The binder covered a surface formed mainly by two helical stretches of an MmcQ/YjbR family DNA-binding protein from Actinomadura. The starting design was a 92-residue minibinder with two main helices.

Target sequence: MGGLDDVRRTLLALPDTEEVPGRNGHTYFRTSGTIFTWVTEDERKAMVKAMRAEQSALVAEAPEIYEPGYSSGRFGWVVVHLAKVPADELAELLNEAWRLTHRPPRQR

Starting binder sequence: MSAFLSSEEAEEALRRERIIEMRDVIYALLRRIRRHIRLFLRRVRGASPRERRRALRELISRIERIIELIPQLEKMIPKEFRKLGFLEEEEE

Backbone model:
Amino acid sequence: MGGLDDVRRTLLALPDTEEVPGRNGHTYFRTSGTIFTWVTEDERKAMVKAMRAEQSALVAEAPEIYEPGYSSGRFGWVVVHLAKVPADELAELLNEAWRLTHRPPRQR
Amino acid sequence: MSAFLSSEEAEEALRRERIIEMRDVIYALLRRIRRHIRLFLRRVRGASPRERRRALRELISRIERIIELIPQLEKMIPKEFRKLGFLEEEEE
Repeated sequence: MGGLDDVRRTLLALPDTEEVPGRNGHTYFRTSGTIFTWVTEDERKAMVKAMRAEQSALVAEAPEIYEPGYSSGRFGWVVVHLAKVPADELAELLNEAWRLTHRPPRQR
Repeated sequence: MSAFLSSEEAEEALRRERIIEMRDVIYALLRRIRRHIRLFLRRVRGASPRERRRALRELISRIERIIELIPQLEKMIPKEFRKLGFLEEEEE
């Protein structure tokens, strides 16, 4: 299986990021105490955190790959079809979800 | 001397929050454009002239889809910016 393994490889290389087994068999990924991506039990879809504007753009660009997920405040989660998404595009989206969520040490 | 926020201070704080939100939206859309340019550069590597022309047309089409999101961005622009001349007043 390439989909979940690709998500793991990408996310677990990022700072302060860990895999958390979830109820219902879903696989969750957390950074700085906050879930920012999870993969469905059947490993066919990933729910990825994004800005609402990017959620809208992705769905418009490729509705066969991306569906709108839950939206909360300025964020809009993207349902990504793992069998259809190009691997390098998936990696970029996962990196952005991490960047939106990770809290680096304060420098000021 | 008062610890109470004036309506002017409250308006300025709201203005700053909306500027930050707009920045993050612009950044997200610019990231989409950058993604499509990178995809284009990879696709044209070693491609025939005809495939390069097709890839360019596809890049332009993707950028046009992003441009179609701009009216949604205009709705996020505070009236205060329009009044201060950032976008010039227009009839609405």

On the target, one stretch ran from R52 to E61 and included the small residues A53, S56, A57 and A60, while the other carried the acidic D88, E89 and E92. Y66 and P86 lay nearby. All structures and binding outcomes were predicted, and none was tested experimentally. Each mutant was made from the best design so far and compared with it.

## Mutant 1

P49G replaced a proline in binder helix 2. The starting design could not be placed reliably on the target, so P49 had no assignable contacts. Predicted affinity decreased, and the starting design was kept. The mutant's placement was also uncertain, leaving no contacts to explain the decrease.

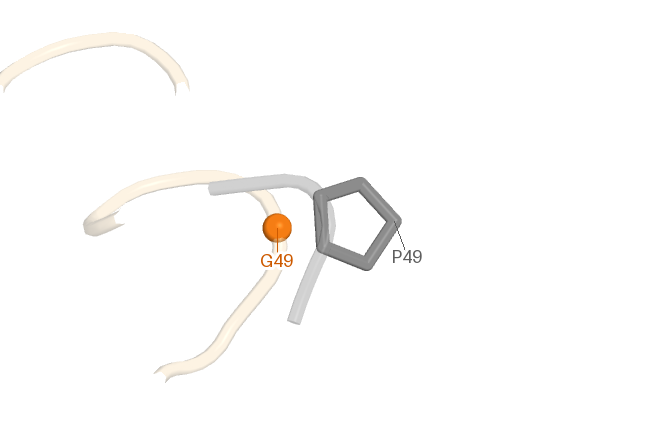
P49G, with no target residue close enough to draw; close-ups show old side chains in gray, new ones in orange and target residues in blue. The close-ups each come from a single predicted structure, whose polar contacts are dashed; some don't hold up in repeat predictions, and the text doesn't count them.

## Mutant 2

V25G, A28L and R35S altered helix 1 of the starting design, whose contacts were unknown. The combination lowered predicted affinity and was discarded. The binding position remained unresolved, and no single mutation could be blamed.

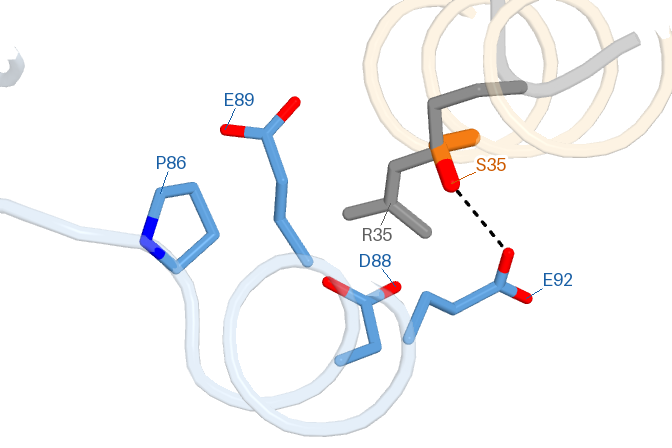
R35S with target P86, D88, E89 and E92.

## Mutant 3

A55E put an acidic side chain in helix 2, at another position without assignable contacts. Predicted affinity increased greatly, and this became the best design so far. The binder now had a defined position, yet its E55 made no consistent contact with the target. The benefit was presumably indirect, perhaps through the helix-friendly glutamate pairing with nearby binder arginines.

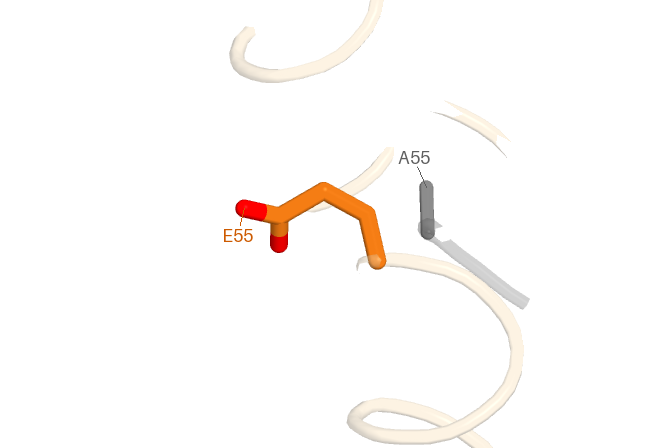
A55E, with the old binder laid onto the new pose and no target residue close enough to draw.

## Mutant 4

V44T added a hydroxyl in helix 1, where the valine had no lasting contact with the target. A large decrease in predicted affinity followed, so V44 stayed. The threonine did not engage the target either, but the binder shifted. A polar group here may have disturbed packing between the binder's own helices.

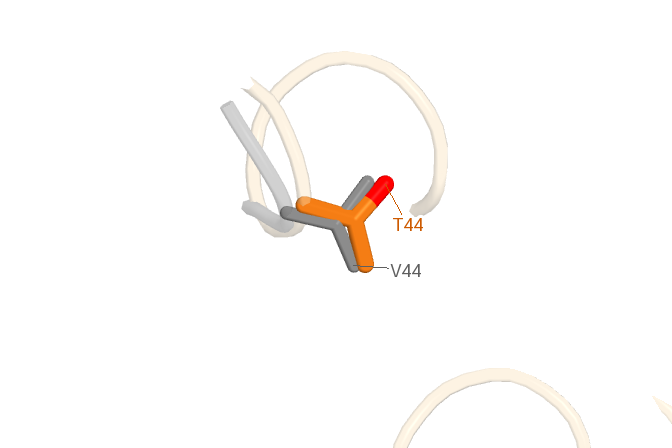
V44T, with no target residue close enough to draw.

## Mutant 5

R62K, I67L and P71G all fell in helix 2. Binder R62 had formed a salt bridge with target E89, whereas I67 and P71 had no regular partners on the target. Predicted affinity increased, and all three mutations were carried forward. K62 kept the salt bridge, and L67 and G71 gained no contacts, so the interface did not explain the gain. Removing a proline may have relieved helical strain, although that change was not isolated.

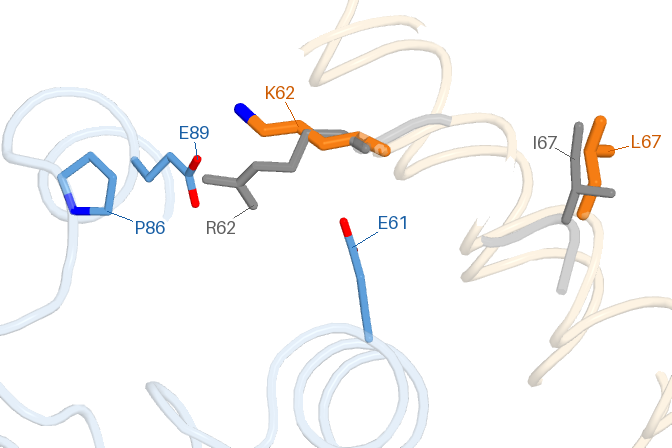
R62K and I67L with target E61, P86 and E89.

## Mutant 6

D24I and V25Y changed neighbors in helix 1. Binder D24 had grazed target A53, and V25 had rested against target A53 and S56. The pair reduced predicted affinity and was not kept. I24 still only grazed A53, while Y25 lay against target S56 and A57. The aromatic ring may have been too bulky for this patch, or the lost aspartate may have mattered.

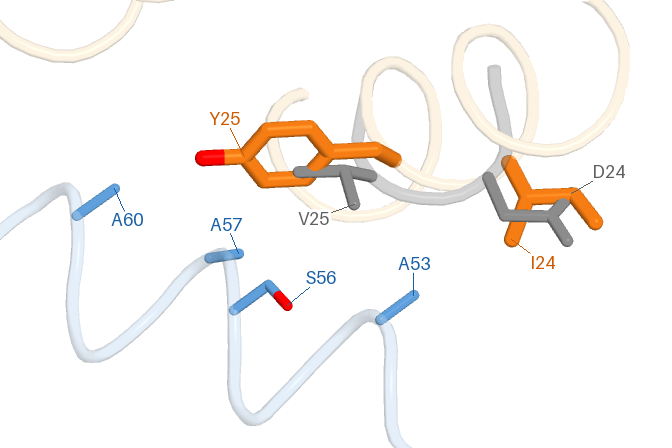
V25Y and D24I with target A53, S56, A57 and A60.

## Mutant 7

L29T and H36S shortened two helix 1 side chains. Binder L29 had covered target A57, and H36 had lain against target E61 and hydrogen-bonded to it. Predicted affinity decreased sharply, and both mutations were dropped. The binder could no longer be placed with confidence, possibly because the shorter side chains could not reach these partners.

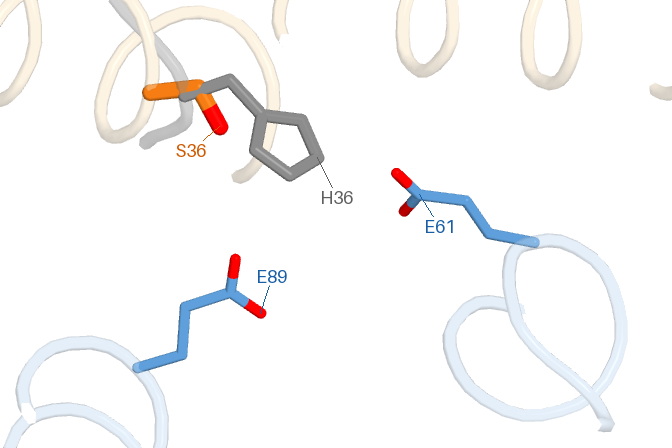
H36S with target E61 and E89, the mutant laid onto the earlier design's pose.

## Mutant 8

R43H and R65L removed an arginine from each helix. Binder R43 had formed salt bridges with target D88 and E89, and R65 had hydrogen-bonded to the backbone of target A60. The mutant was rejected after a large decrease in predicted affinity. No dependable binding position emerged. Histidine is shorter than arginine and mostly neutral, and a leucine side chain cannot hydrogen-bond, so either change could have contributed.

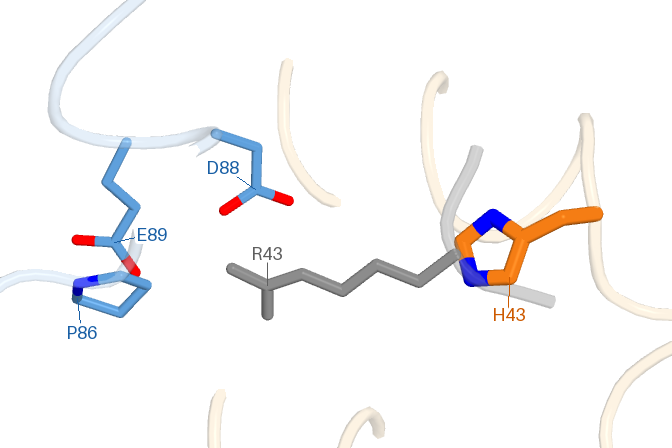
R43H with target P86, D88 and E89, the mutant laid onto the earlier design's pose.

## Mutant 9

V25Q, A28Y and R32Q ran along one face of helix 1. Binder V25 had contacted target A53 and S56, A28 had sat against A53, and R32 had leaned on target L58 while forming a salt bridge with E61. Predicted affinity fell steeply, and none of the three was retained.

The binder adopted a different position, with Y28 against target A53 and E54, and Q25 and Q32 merely brushing target M51 and A57, respectively. Added bulk at position 28 and the lost charge at 32 were both plausible causes.

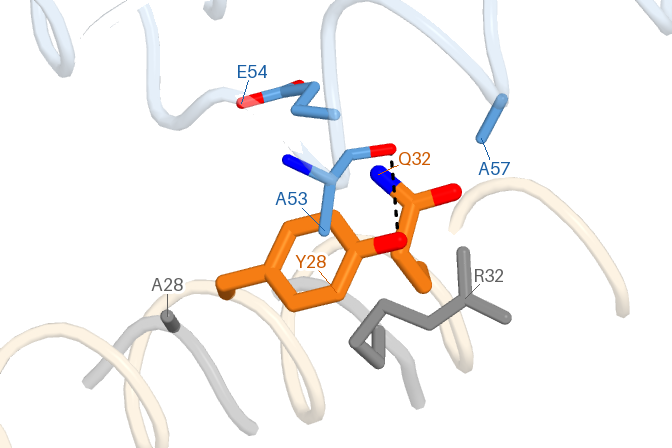
A28Y and R32Q with target A53, E54 and A57, the old binder laid onto the new pose.

## Mutant 10

V25I enlarged the binder residue facing target A53 and S56, and I66P replaced a helix 2 residue lying against target E61. Together they caused a large decrease in predicted affinity and were set aside. Both new residues kept the old partners, but binder L69 lost contact with target E61 while R65 gained it. This suggested that proline, which lacks a backbone hydrogen-bond donor, had distorted helix 2, though V25I could not be ruled out.

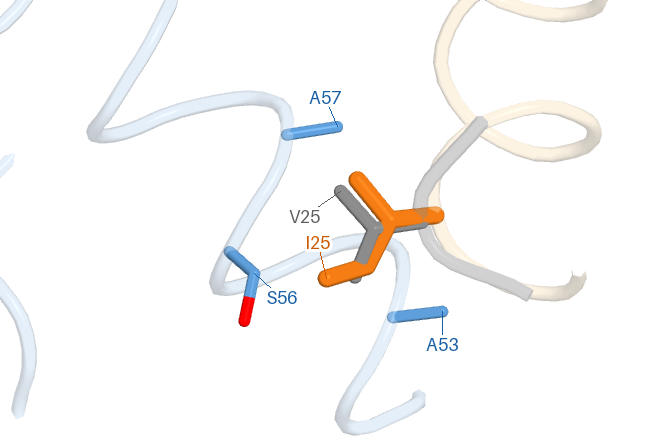
V25I with target A53, S56 and A57.

## Mutant 11

D24E, A28I and I66L were combined. Binder D24 had skimmed target A53, A28 had fitted against it, and I66 had contacted target E61. Predicted affinity decreased markedly, leaving the best design so far unchanged. The mutant's position on the target was uncertain. Two changes were conservative, which made crowding by the branched I28 a likely but unproven cause.

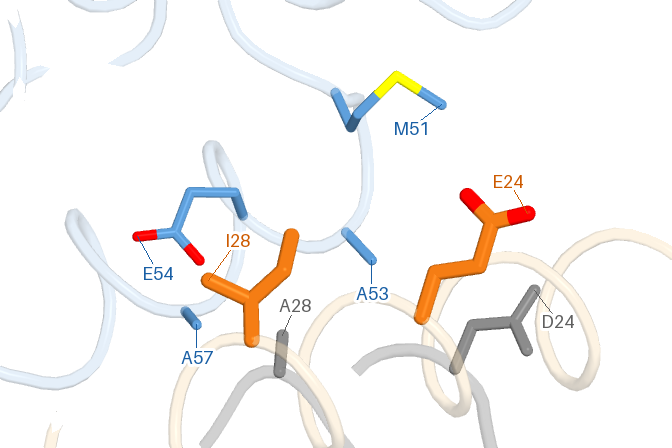
A28I and D24E with target M51, A53, E54 and A57, the mutant laid onto the earlier design's pose.

## Mutant 12

A28W, R32Y and I66H introduced three rings. Binder A28 had contacted target A53, R32 had engaged target L58 and E61, and I66 had also met E61. The result was a large decrease in predicted affinity, and the mutant was discarded.

In a different binding position, W28 lay against target A53 and E54, Y32 contacted target A57 and E61 with a hydrogen bond to the latter, and H66 had no stable partner. These contacts apparently could not replace the earlier fit and salt bridge.

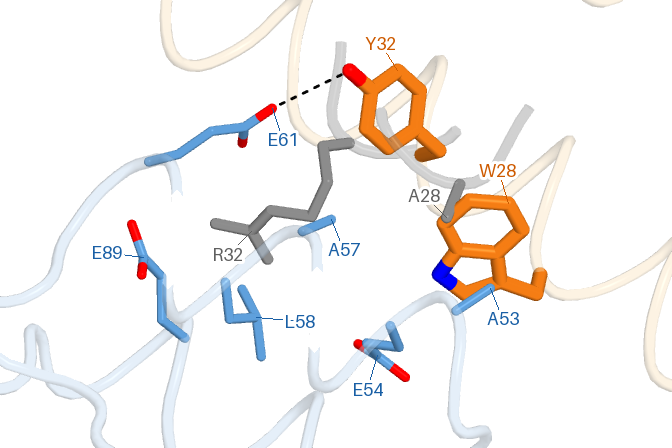
R32Y and A28W with target A53, E54, A57, L58, E61 and E89.

## Mutant 13

R43N changed only the binder arginine that bridged target D88 and E89. Predicted affinity dropped sharply, so R43 was retained. The model no longer settled on a binding position. Asparagine is short and neutral, suggesting that this acidic pair needed arginine's reach and charge. Losing R43 might therefore have been enough to explain mutant 8.

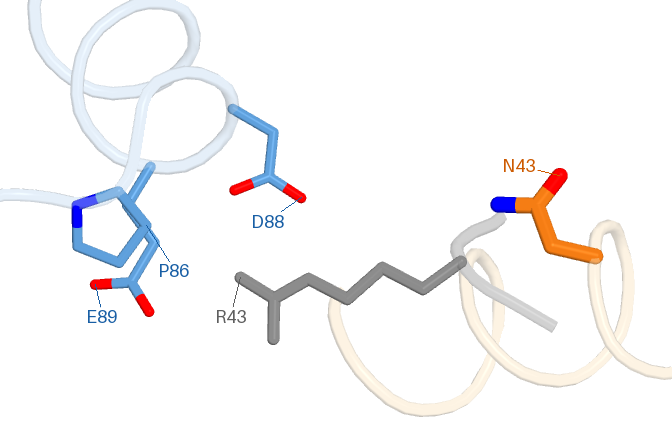
R43N with target P86, D88 and E89, the mutant laid onto the earlier design's pose.

## Mutant 14

L39R placed a positive charge where the binder's leucine had nestled against target D88, E89 and E92. It greatly decreased predicted affinity and was not adopted. R39 formed salt bridges with target E61 and E89, but the binder sat differently. Leucine probably fitted the nonpolar portions of the acidic side chains, a fit that the added charge did not make up for.

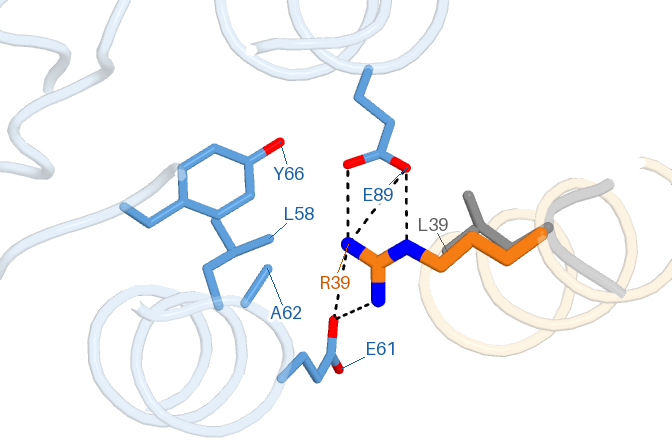
L39R with target L58, E61, A62, Y66 and E89, the old binder laid onto the new pose.

## Mutant 15

R32K and L39P both altered helix 1. Binder R32 had contacted target L58 and paired with E61, while L39 had rested on target D88, E89 and E92. A steep decrease in predicted affinity ruled the mutant out. No reliable placement was found. Proline probably disrupted the helix as well as removing the leucine's contacts, so whether lysine could serve at position 32 remained open.

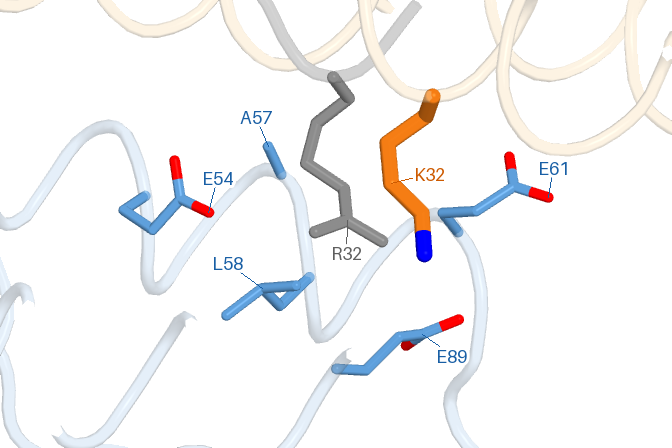
R32K with target E54, A57, L58, E61 and E89.

## Mutant 16

V25T added a hydroxyl to the binder residue facing target A53 and S56, and R35L removed an arginine that had formed a salt bridge with target E54. Predicted affinity increased, making this the best design so far.

T25 lay against target S56 and A57, L35 contacted target E92, and binder R32 gained a salt bridge with target E89. Losing the link to target E54 may have let helix 1 settle toward the other acidic stretch, although the two mutations were not separated.

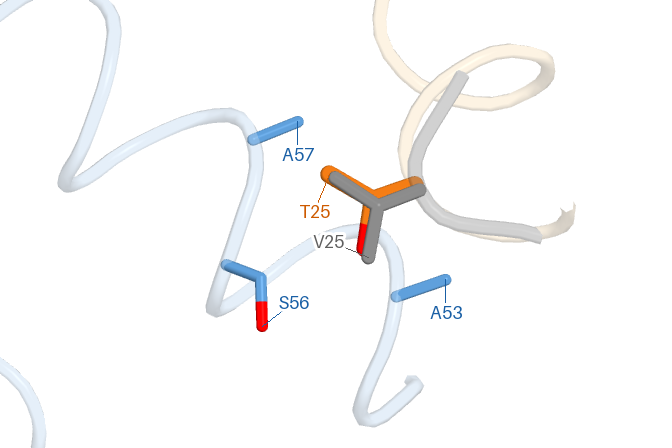
V25T with target A53, S56 and A57.

## Mutant 17

S2F, I20V and R50E changed the binder's N-terminal loop, helix 1 and helix 2, respectively. None of the original residues had persistent contact with the target. Predicted affinity was essentially unchanged, and the mutations were not kept. The replacements also stayed out of the interface, consistent with their having little net effect.

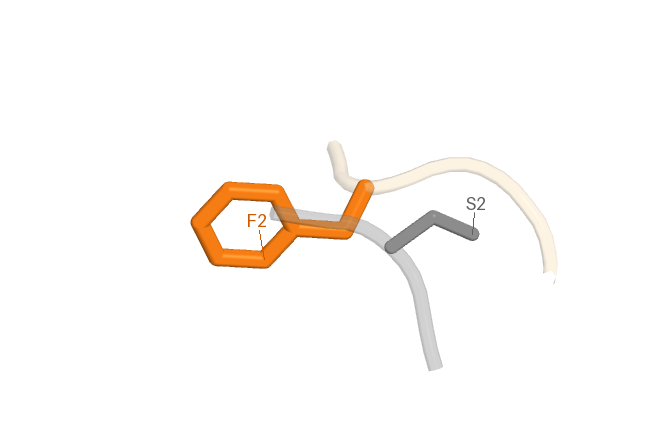
S2F, with the old binder laid onto the new pose and no target residue close enough to draw.

## Mutant 18

R43Y and R65G replaced the binder arginines that had engaged target D88 and E89 and the backbone of target A60, respectively. Predicted affinity decreased greatly, and both arginines were retained. The binder again lacked a trustworthy placement. As in mutants 8 and 13, the missing charge at position 43 offered a likely explanation, while the separate role of R65 remained untested.

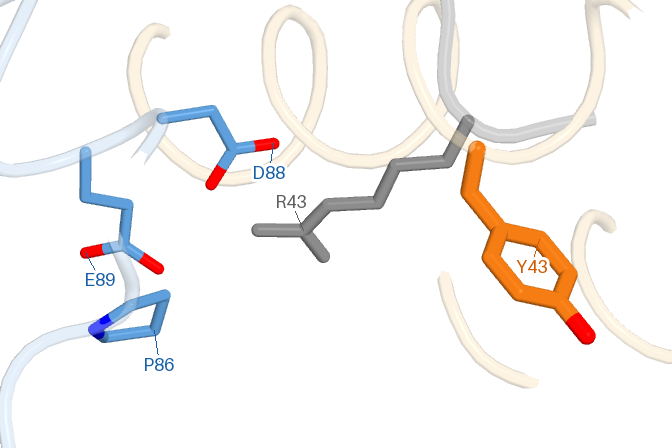
R43Y with target P86, D88 and E89, the mutant laid onto the earlier design's pose.

## Final design

Mutant 16 was the best overall, carrying V25T, R35L, A55E, R62K, I67L and P71G. It had a confidently modelled interface and much higher predicted affinity than the starting design.

Final binder sequence: MSAFLSSEEAEEALRRERIIEMRDTIYALLRRIRLHIRLFLRRVRGASPRERRRELRELISKIERILELIGQLEKMIPKEFRKLGFLEEEEE

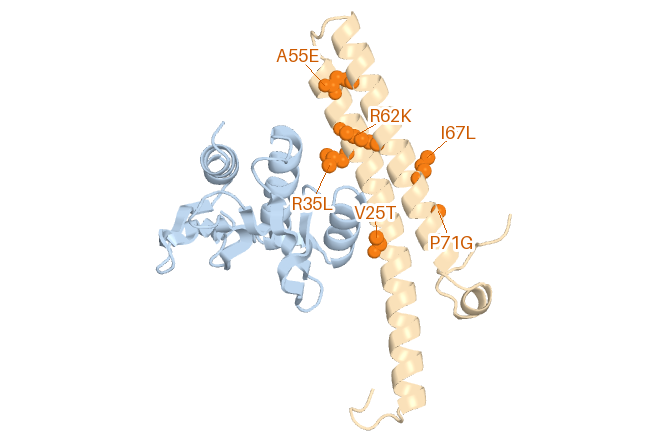
The final complex, with the target in pale blue, the binder in pale orange and side chains that differ from the start as orange spheres.

The predictions favored a binder whose helix 1 presented arginines to the target's acidic residues. Binder R43 paired with target D88 and E89 and was the best-supported charge. Binder R32 paired with target E61 and E89, and R38 and R42 with target E92. Leucines lay among these charges, with binder L39 against target D88, E89 and E92, and L35 against E92.

Over target A53 to A57, the favored binder side chains were compact or aliphatic: T25, A28 and L29. Binder H36 hydrogen-bonded to target E61, and binder E21 paired with target R52. From helix 2, R65, I66 and L69 covered target A60 and E61. Away from the interface, the predictions favored binder E55 and V44.

The changes most clearly disfavored were losing arginine at binder position 43, putting arginine at 39 and putting threonine at 44. Larger side chains at 28 and prolines at 39 or 66 also accompanied lower predicted affinity, though only in combination with other mutations.